Side-chain swaps in a minibinder against a bacterial Aha1-like domain

This site posed a mixed chemical problem: a binder had to cover aromatic side chains, fit against glycine-rich stretches of backbone, and accommodate both acidic and basic residues. The target was a bacterial Activator of Hsp90 ATPase homologue 1/2-like C-terminal domain-containing protein, and the binder was a helical miniprotein of 87 residues.

Target sequence: MATVEVSTLIRRPPEEVFAAFVDPAITTRFWFTGSSGALAPGATVRWEWEMYGVSDTVLVKEFDHPDRLVLGWGSGSTAAGDEHRTTEFRFQQRDEGTVVTVTETGFAGSADEALAYVGGATGGYTTALCAAKALLEHGIELGAVRDKFPGCVGVMHPCDRAVQMA

Starting binder: RTASPEELREIYPALIRFAGAIQAPNPVSVFIAVLRREKSPRHRRLAERLEELVARGMGPREAFAEVAREIPEEELRRILRAFGIAV

The two are predicted to dock like this:
Amino acid sequence: MATVEVSTLIRRPPEEVFAAFVDPAITTRFWFTGSSGALAPGATVRWEWEMYGVSDTVLVKEFDHPDRLVLGWGSGSTAAGDEHRTTEFRFQQRDEGTVVTVTETGFAGSADEALAYVGGATGGYTTALCAAKALLEHGIELGAVRDKFPGCVGVMHPCDRAVQMA
Amino acid sequence: RTASPEELREIYPALIRFAGAIQAPNPVSVFIAVLRREKSPRHRRLAERLEELVARGMGPREAFAEVAREIPEEELRRILRAFGIAV
């Protein structure tokens, strides 16, 4: 099975960094754009990447404030089998801030599929973590997740969103 | 003509890569978004069918292939490329 691991230092206390991933008032400024609620023990929420027209359901499997968060995917919006894909966030205190480590396990597929998965997900989590770092350390909204595929979406921008909202 | 099984095996990893790159964990959710983005009633009905297959527990690769077989190969690549997926 393929595994993804991405890590960075964010120079803020673990309580602040953890809160950024559980409180959608913060998370939507660097990652997905809509949420049905905050993450809490045992919660199931829906996340929306409105710029892509994509959503998914997230189940909180573990909620160890402020050290660890474990999420499952697809309990309401994806096929059977996706429920074993698991994403762990660890928030490890350092003198300078918090080392955030994202580990995702449970992907199964062919060699070509695993290569595509690891490449895509490593890039995606790196983008999200760097966006979180910029926001929390400097107050800057990079728009990095939204802007990742700008070439395809000279067409997807306001016109497509207006049509989808109508 | 519709995509061959070999062509679908080439296309599906591209959905996986895109899903990971935007932090959407399910490639079928991406394909649903691709189909819904088209303004055609036919593509919207295919998106609804894809959602139904997934809700009934069909595996994501199988669900993708089931619906993709109803789309001409040229059109399938075109709508994926328009969405930003390299195929």

All structures and changes in binding described here came from computation, not experiment. At the start, the binder's first helix lay against target D112, E113, A116, G120 and F149, and the following loop reached target W31, W73 and R85. A script chose the swaps, two at a time, and made them on the parent, meaning the best design so far.

1. In the I22→F and A82→Q variant, predicted recognition of the target was far poorer than in the parent. Binder I22, at the end of helix 1, had rested against target Y52 and F149, with its backbone hydrogen-bonded to target W49. The phenylalanine added packing on target W49 and V145, but that bond disappeared, and binder P25 came off target W73. In helix 5, Q82 only grazed the target, as the alanine had. The larger ring may have displaced the neighbouring loop, though neither swap was tested alone.

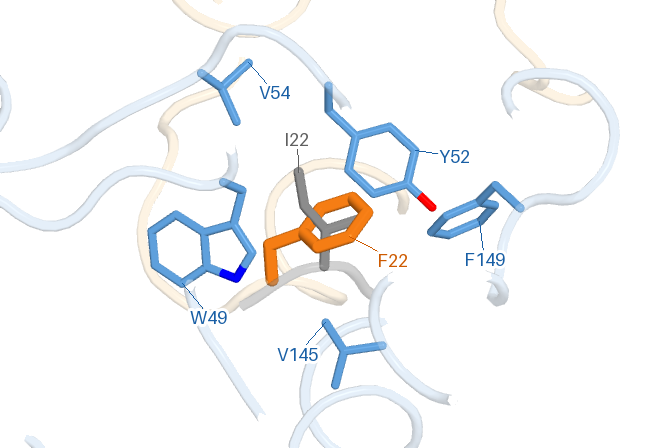
I22→F beside target W49, Y52, V145 and F149, with the old side chain gray, the new one orange and target residues blue. Here and below, any dashes link polar atoms that lie close in one sampled model; the text follows the consensus of the predictions, so the two can differ.

2. Predicted affinity for the A82→I and G84→F variant went down sharply, and the binder could no longer be placed reliably. Binder A82 and the nearby loop residue G84 had only brushed target C152 and F149, respectively. Added bulk or the loss of glycine's backbone freedom could have been responsible, but such faint contacts did not settle it.

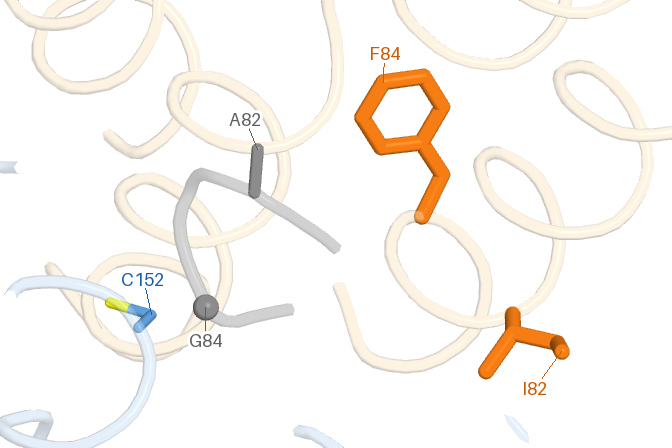
A82→I and G84→F near target C152, overlaid on the parent's pose.

3. The short version for Y12→R and R61→P: likely no change in binding. Target E113 had been shared between binder Y12 in helix 1, which packed against it, and R61 in helix 4, which formed a salt bridge. Proline made no lasting contact, but the new R12 took over the bridge, so a gain may have offset a loss. Elsewhere, binder Q23 traded a hydrogen bond with target G124 for one with W31, and binder F83 left target Y52. The parent was kept.

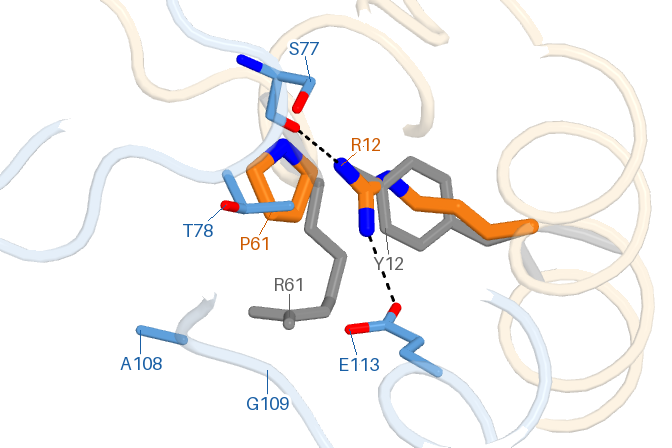
Y12→R and R61→P with target A108, G109 and E113.

4. With R17→Y and R37→A, modelled recognition was much poorer than the parent's. Binder R17 in helix 1 had lain against target A116, while R37 in helix 2 skimmed target V153 and V155. No dependable bound arrangement emerged, so the new contacts were unknown. Removing two positive charges may have mattered at a site with several acidic residues.

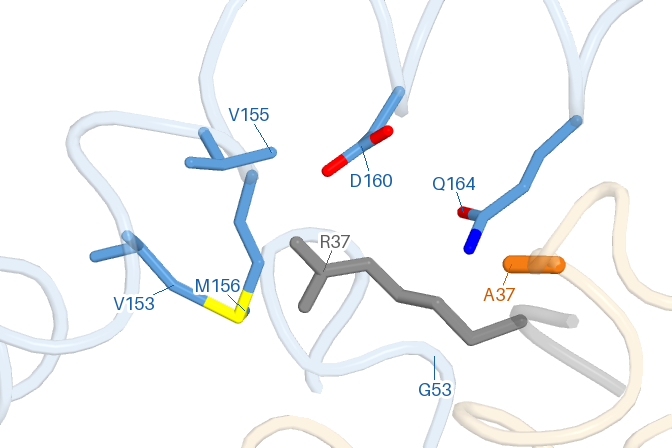
R37→A near target V153, V155 and D160, overlaid on the parent's pose.

5. Predicted affinity for R17→H with N26→Y fell steeply. The binder again lost the arginine that covered target A116, along with a loop asparagine lightly touching target D56 and R85. Its position on the target became uncertain. A ring may be a poor substitute for arginine's flexible chain at position 17, but both tests of that idea carried a second swap.

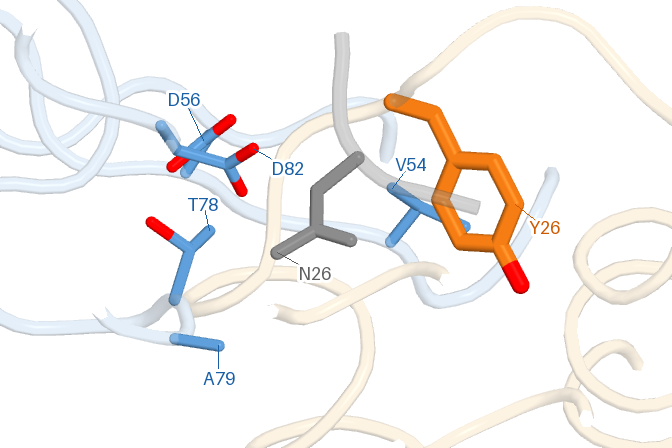
N26→Y near target V54, D56 and T78, superimposed on the parent's pose.

6. The short version for K39→Y and R81→L: likely much worse binding. Neither binder K39, in a loop, nor R81, in helix 5, had held a steady contact with the target, yet the variant gave no trustworthy complex. Both swaps replaced a positive charge with a more hydrophobic group, but the contacts did not explain the result.

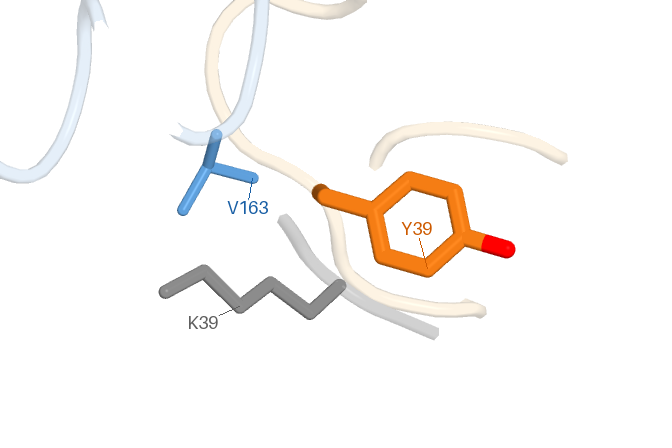
K39→Y and target V163, overlaid on the parent's pose.

7. In the V54→I and G59→S variant, predicted recognition was about equal to the parent's. Binder position 54, in helix 3, went from grazing target S77 to grazing T78, and loop position 59 still had no stable partner. Binder A21 and A24 gained packing on target G120 and V54, respectively, without evident benefit. These mild swaps were probably too peripheral to matter, and the starting design remained the parent.

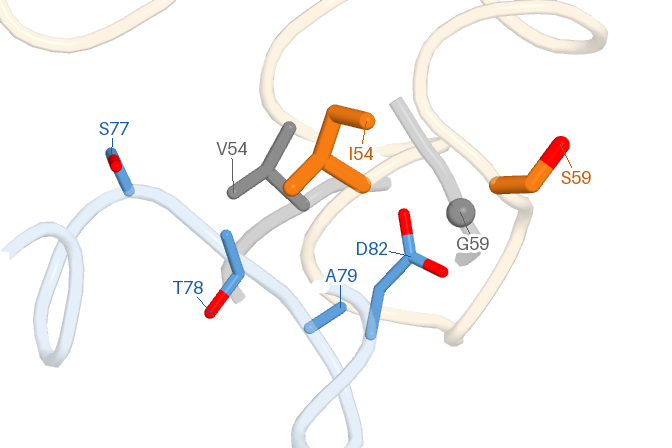
Binder V54→I and G59→S near target S77, T78, A79 and D82.

8. Computed affinity for the A21→I and V30→I variant went down. In helix 1, binder I21 kept alanine's backbone hydrogen bond to target G120 and its contact with F149, while adding packing on G120 and K148. In helix 2, binder I30 settled against target V54, which the valine had scarcely reached. The contacts gave no clear reason for the decline, a reminder that more packing need not mean a better fit.

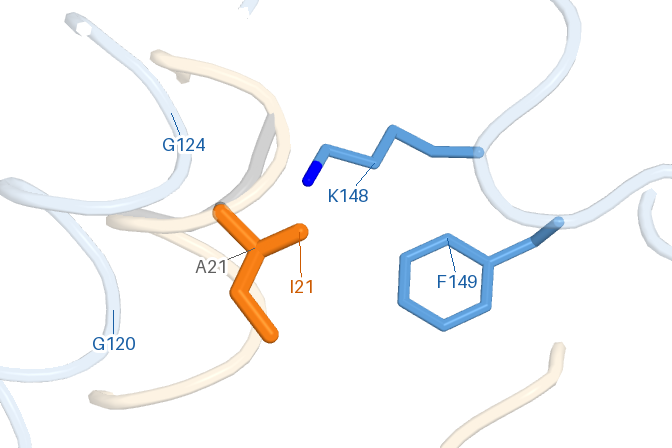
A21→I among target G120, G124, K148 and F149.

9. The short version for R37→A and F83→Q: likely worse binding. Binder F83 in helix 5 had leaned on target Y52, whereas the glutamine met target V153, and A37 kept only a faint touch on target V155. Binder F18 also lost target Y52, and binder I22 lost its backbone bond to target W49. Loosening around these aromatics was a plausible cause, though the blame could not be divided between the swaps.

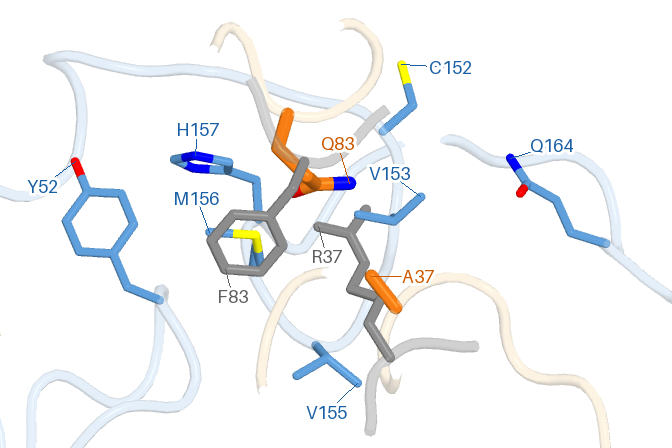
R37→A and F83→Q with target Y52, V153 and V155.

10. With G59→H and G84→V, recognition was predicted to be far poorer than in the parent, and no convincing placement was found. Both binder glycines sat in loops, G59 without a steady contact and G84 just reaching target F149. Serine had been tolerated at 59, whereas both designs replacing G84 fared badly. That hinted at a need for glycine at 84, without clearing the histidine.

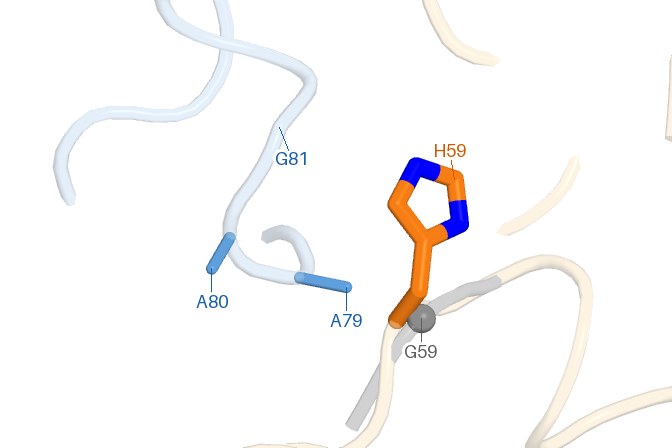
G59→H near target A79, A80 and G81, superimposed on the parent's pose.

11. Predicted affinity for the N26→M and K39→R variant dropped heavily. Its bound geometry was too uncertain to read contacts from. The swap at binder position 39 preserved the charge, while the one at 26 put a hydrophobic chain where asparagine had bordered the charged target D56 and R85. Together with design 5, this suggested a preference for a small polar residue at 26, although both designs altering K39 had also done badly.

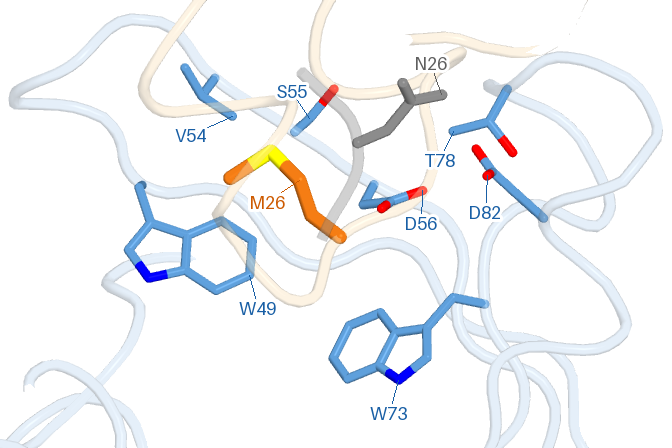
N26→M near target S55, D56 and W73, overlaid on the parent's pose.

12. The short version for Y12→F and A21→E: likely better binding. Binder E21 kept the backbone bond to target G120 and packed on G120, K148 and F149, as isoleucine had in design 8. It also formed a salt bridge and a backbone hydrogen bond with target K148, so a polar partner may have suited that lysine better. Binder F12 eased away from target E113, while binder R61 gained packing there and a hydrogen bond to the backbone of target A108. Binder Q23 gained a backbone bond to target W31, and binder F83 left target Y52. Either swap could have contributed, and both were carried forward in the new parent.

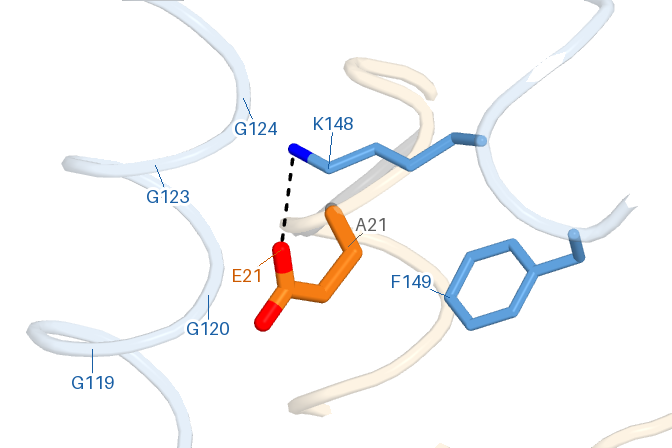
A21→E with target G120, K148 and F149.

13. In the I16→A and Q23→G variant, modelled recognition was poorer than in the new parent. Binder I16 in helix 1 had spanned target F107, E113, A116 and Y117, but alanine reached only the two aromatics. In the loop, glycine kept the backbone bond to target W31 but gave up glutamine's packing on W31, G124, Y125 and A128 and its hydrogen bond to G124. The binder shifted, separating its P13 from target D112 and breaking the bond from its R61 to target A108. Trimming both side chains probably removed too much support.

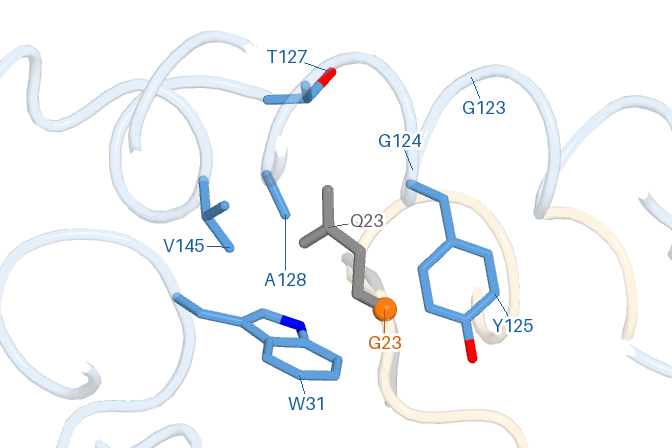
Q23→G beside target W31, G124, Y125 and A128.

14. Predicted affinity for P25→I with S29→T went down. Binder I25 preserved proline's contact with target W73 and its backbone bond to target R85. In helix 2, T29 packed on target V54 but lacked serine's hydrogen bond to the backbone of target S55. Binder Q23 lost its bond to target W31, and binder A24 and A33 came off target W49 and G53. The branched side chains may have distorted a stretch that proline and serine had held in shape, and neither was kept.

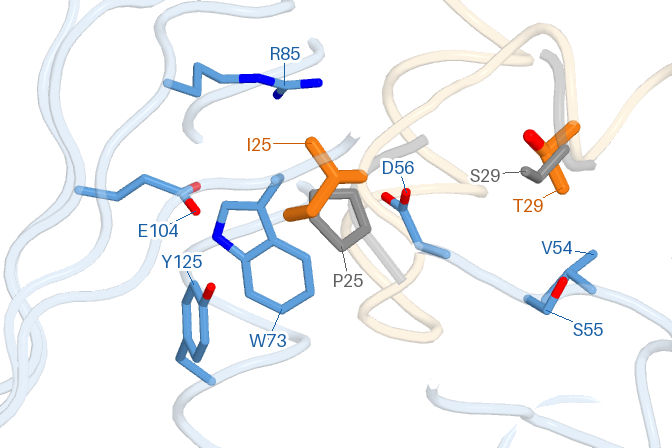
P25→I and S29→T with target V54, S55, W73 and R85.

15. The short version for F18→R and Q23→G: likely better binding. Binder F18 in helix 1 had touched target Y52 and F149, and arginine retained only F149. Glycine again kept just the backbone bond to target W31. Binder I22 gained packing on target W49, while binder E21 lost its packing and salt bridge with target K148. Arginine can lie along an aromatic ring with its charge still solvated, and glycine may have let the loop settle, but the contacts did not clearly account for the gain. Since Q23→G also appeared in design 13, the accompanying swap evidently mattered. Both swaps were kept.

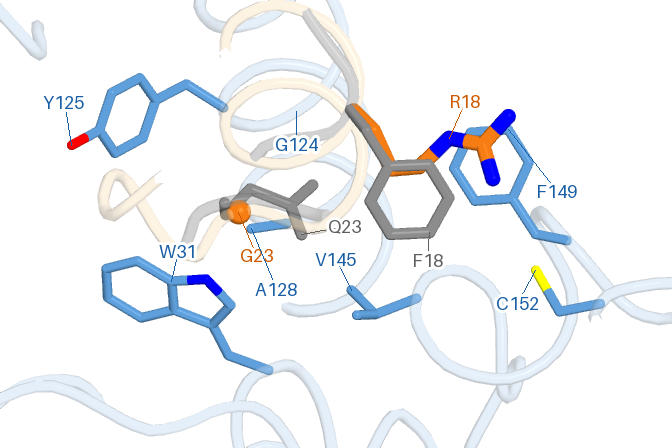
F18→R and Q23→G with target W31, G124, Y125 and F149.

The best design overall was design 15, carrying Y12→F, F18→R, A21→E and Q23→G. Its predicted binding was far better than that of the starting design, and its interface was modelled with confidence.

Final binder: RTASPEELREIFPALIRRAGEIGAPNPVSVFIAVLRREKSPRHRRLAERLEELVARGMGPREAFAEVAREIPEEELRRILRAFGIAV

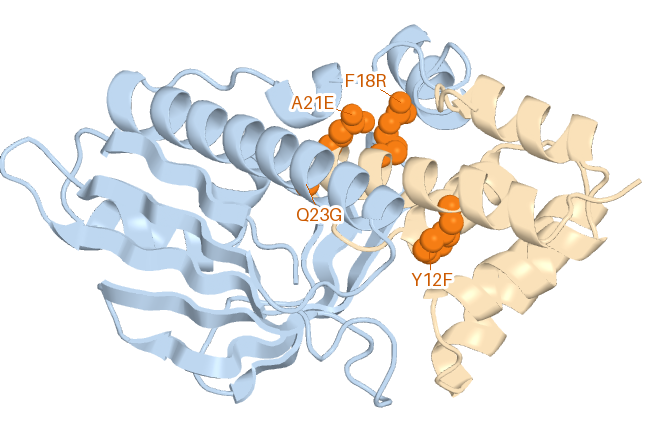
The final complex, with the target pale blue, the binder pale orange and side chains that differ from the start as orange spheres.

The predictions favored an interface carried by helix 1 and the loop after it. In the binder, that meant a substantial aliphatic side chain at 16 against target F107, E113, A116 and Y117, and isoleucine at 22 among target W49, Y52 and F149. Binder P13 and R17 flanked position 16, resting on target D112 and A116. Glutamate at 21 was favored together with phenylalanine at 12, and its backbone bonds to target G120 and K148 outlasted its salt bridge. Arginine at 18, against target F149, was favored together with glycine at 23, with I16 intact. Further along, the best design kept proline at 25 on target W73, small polar residues at 26 and 29 for target D56 and S55, arginine at 37 for the backbone of target M51, phenylalanine at 83 on target V153, and arginine at 61 opposite target E113.

With the caveat that every swap had a partner, the predictions disfavored larger hydrophobic groups at binder positions 21, 22, 25 and 26, replacement of G84, and exchanging the binder's arginines at 17, 37 and 81 for largely uncharged residues. Overall, they favored a close fit with backbone hydrogen bonds over added hydrophobic bulk.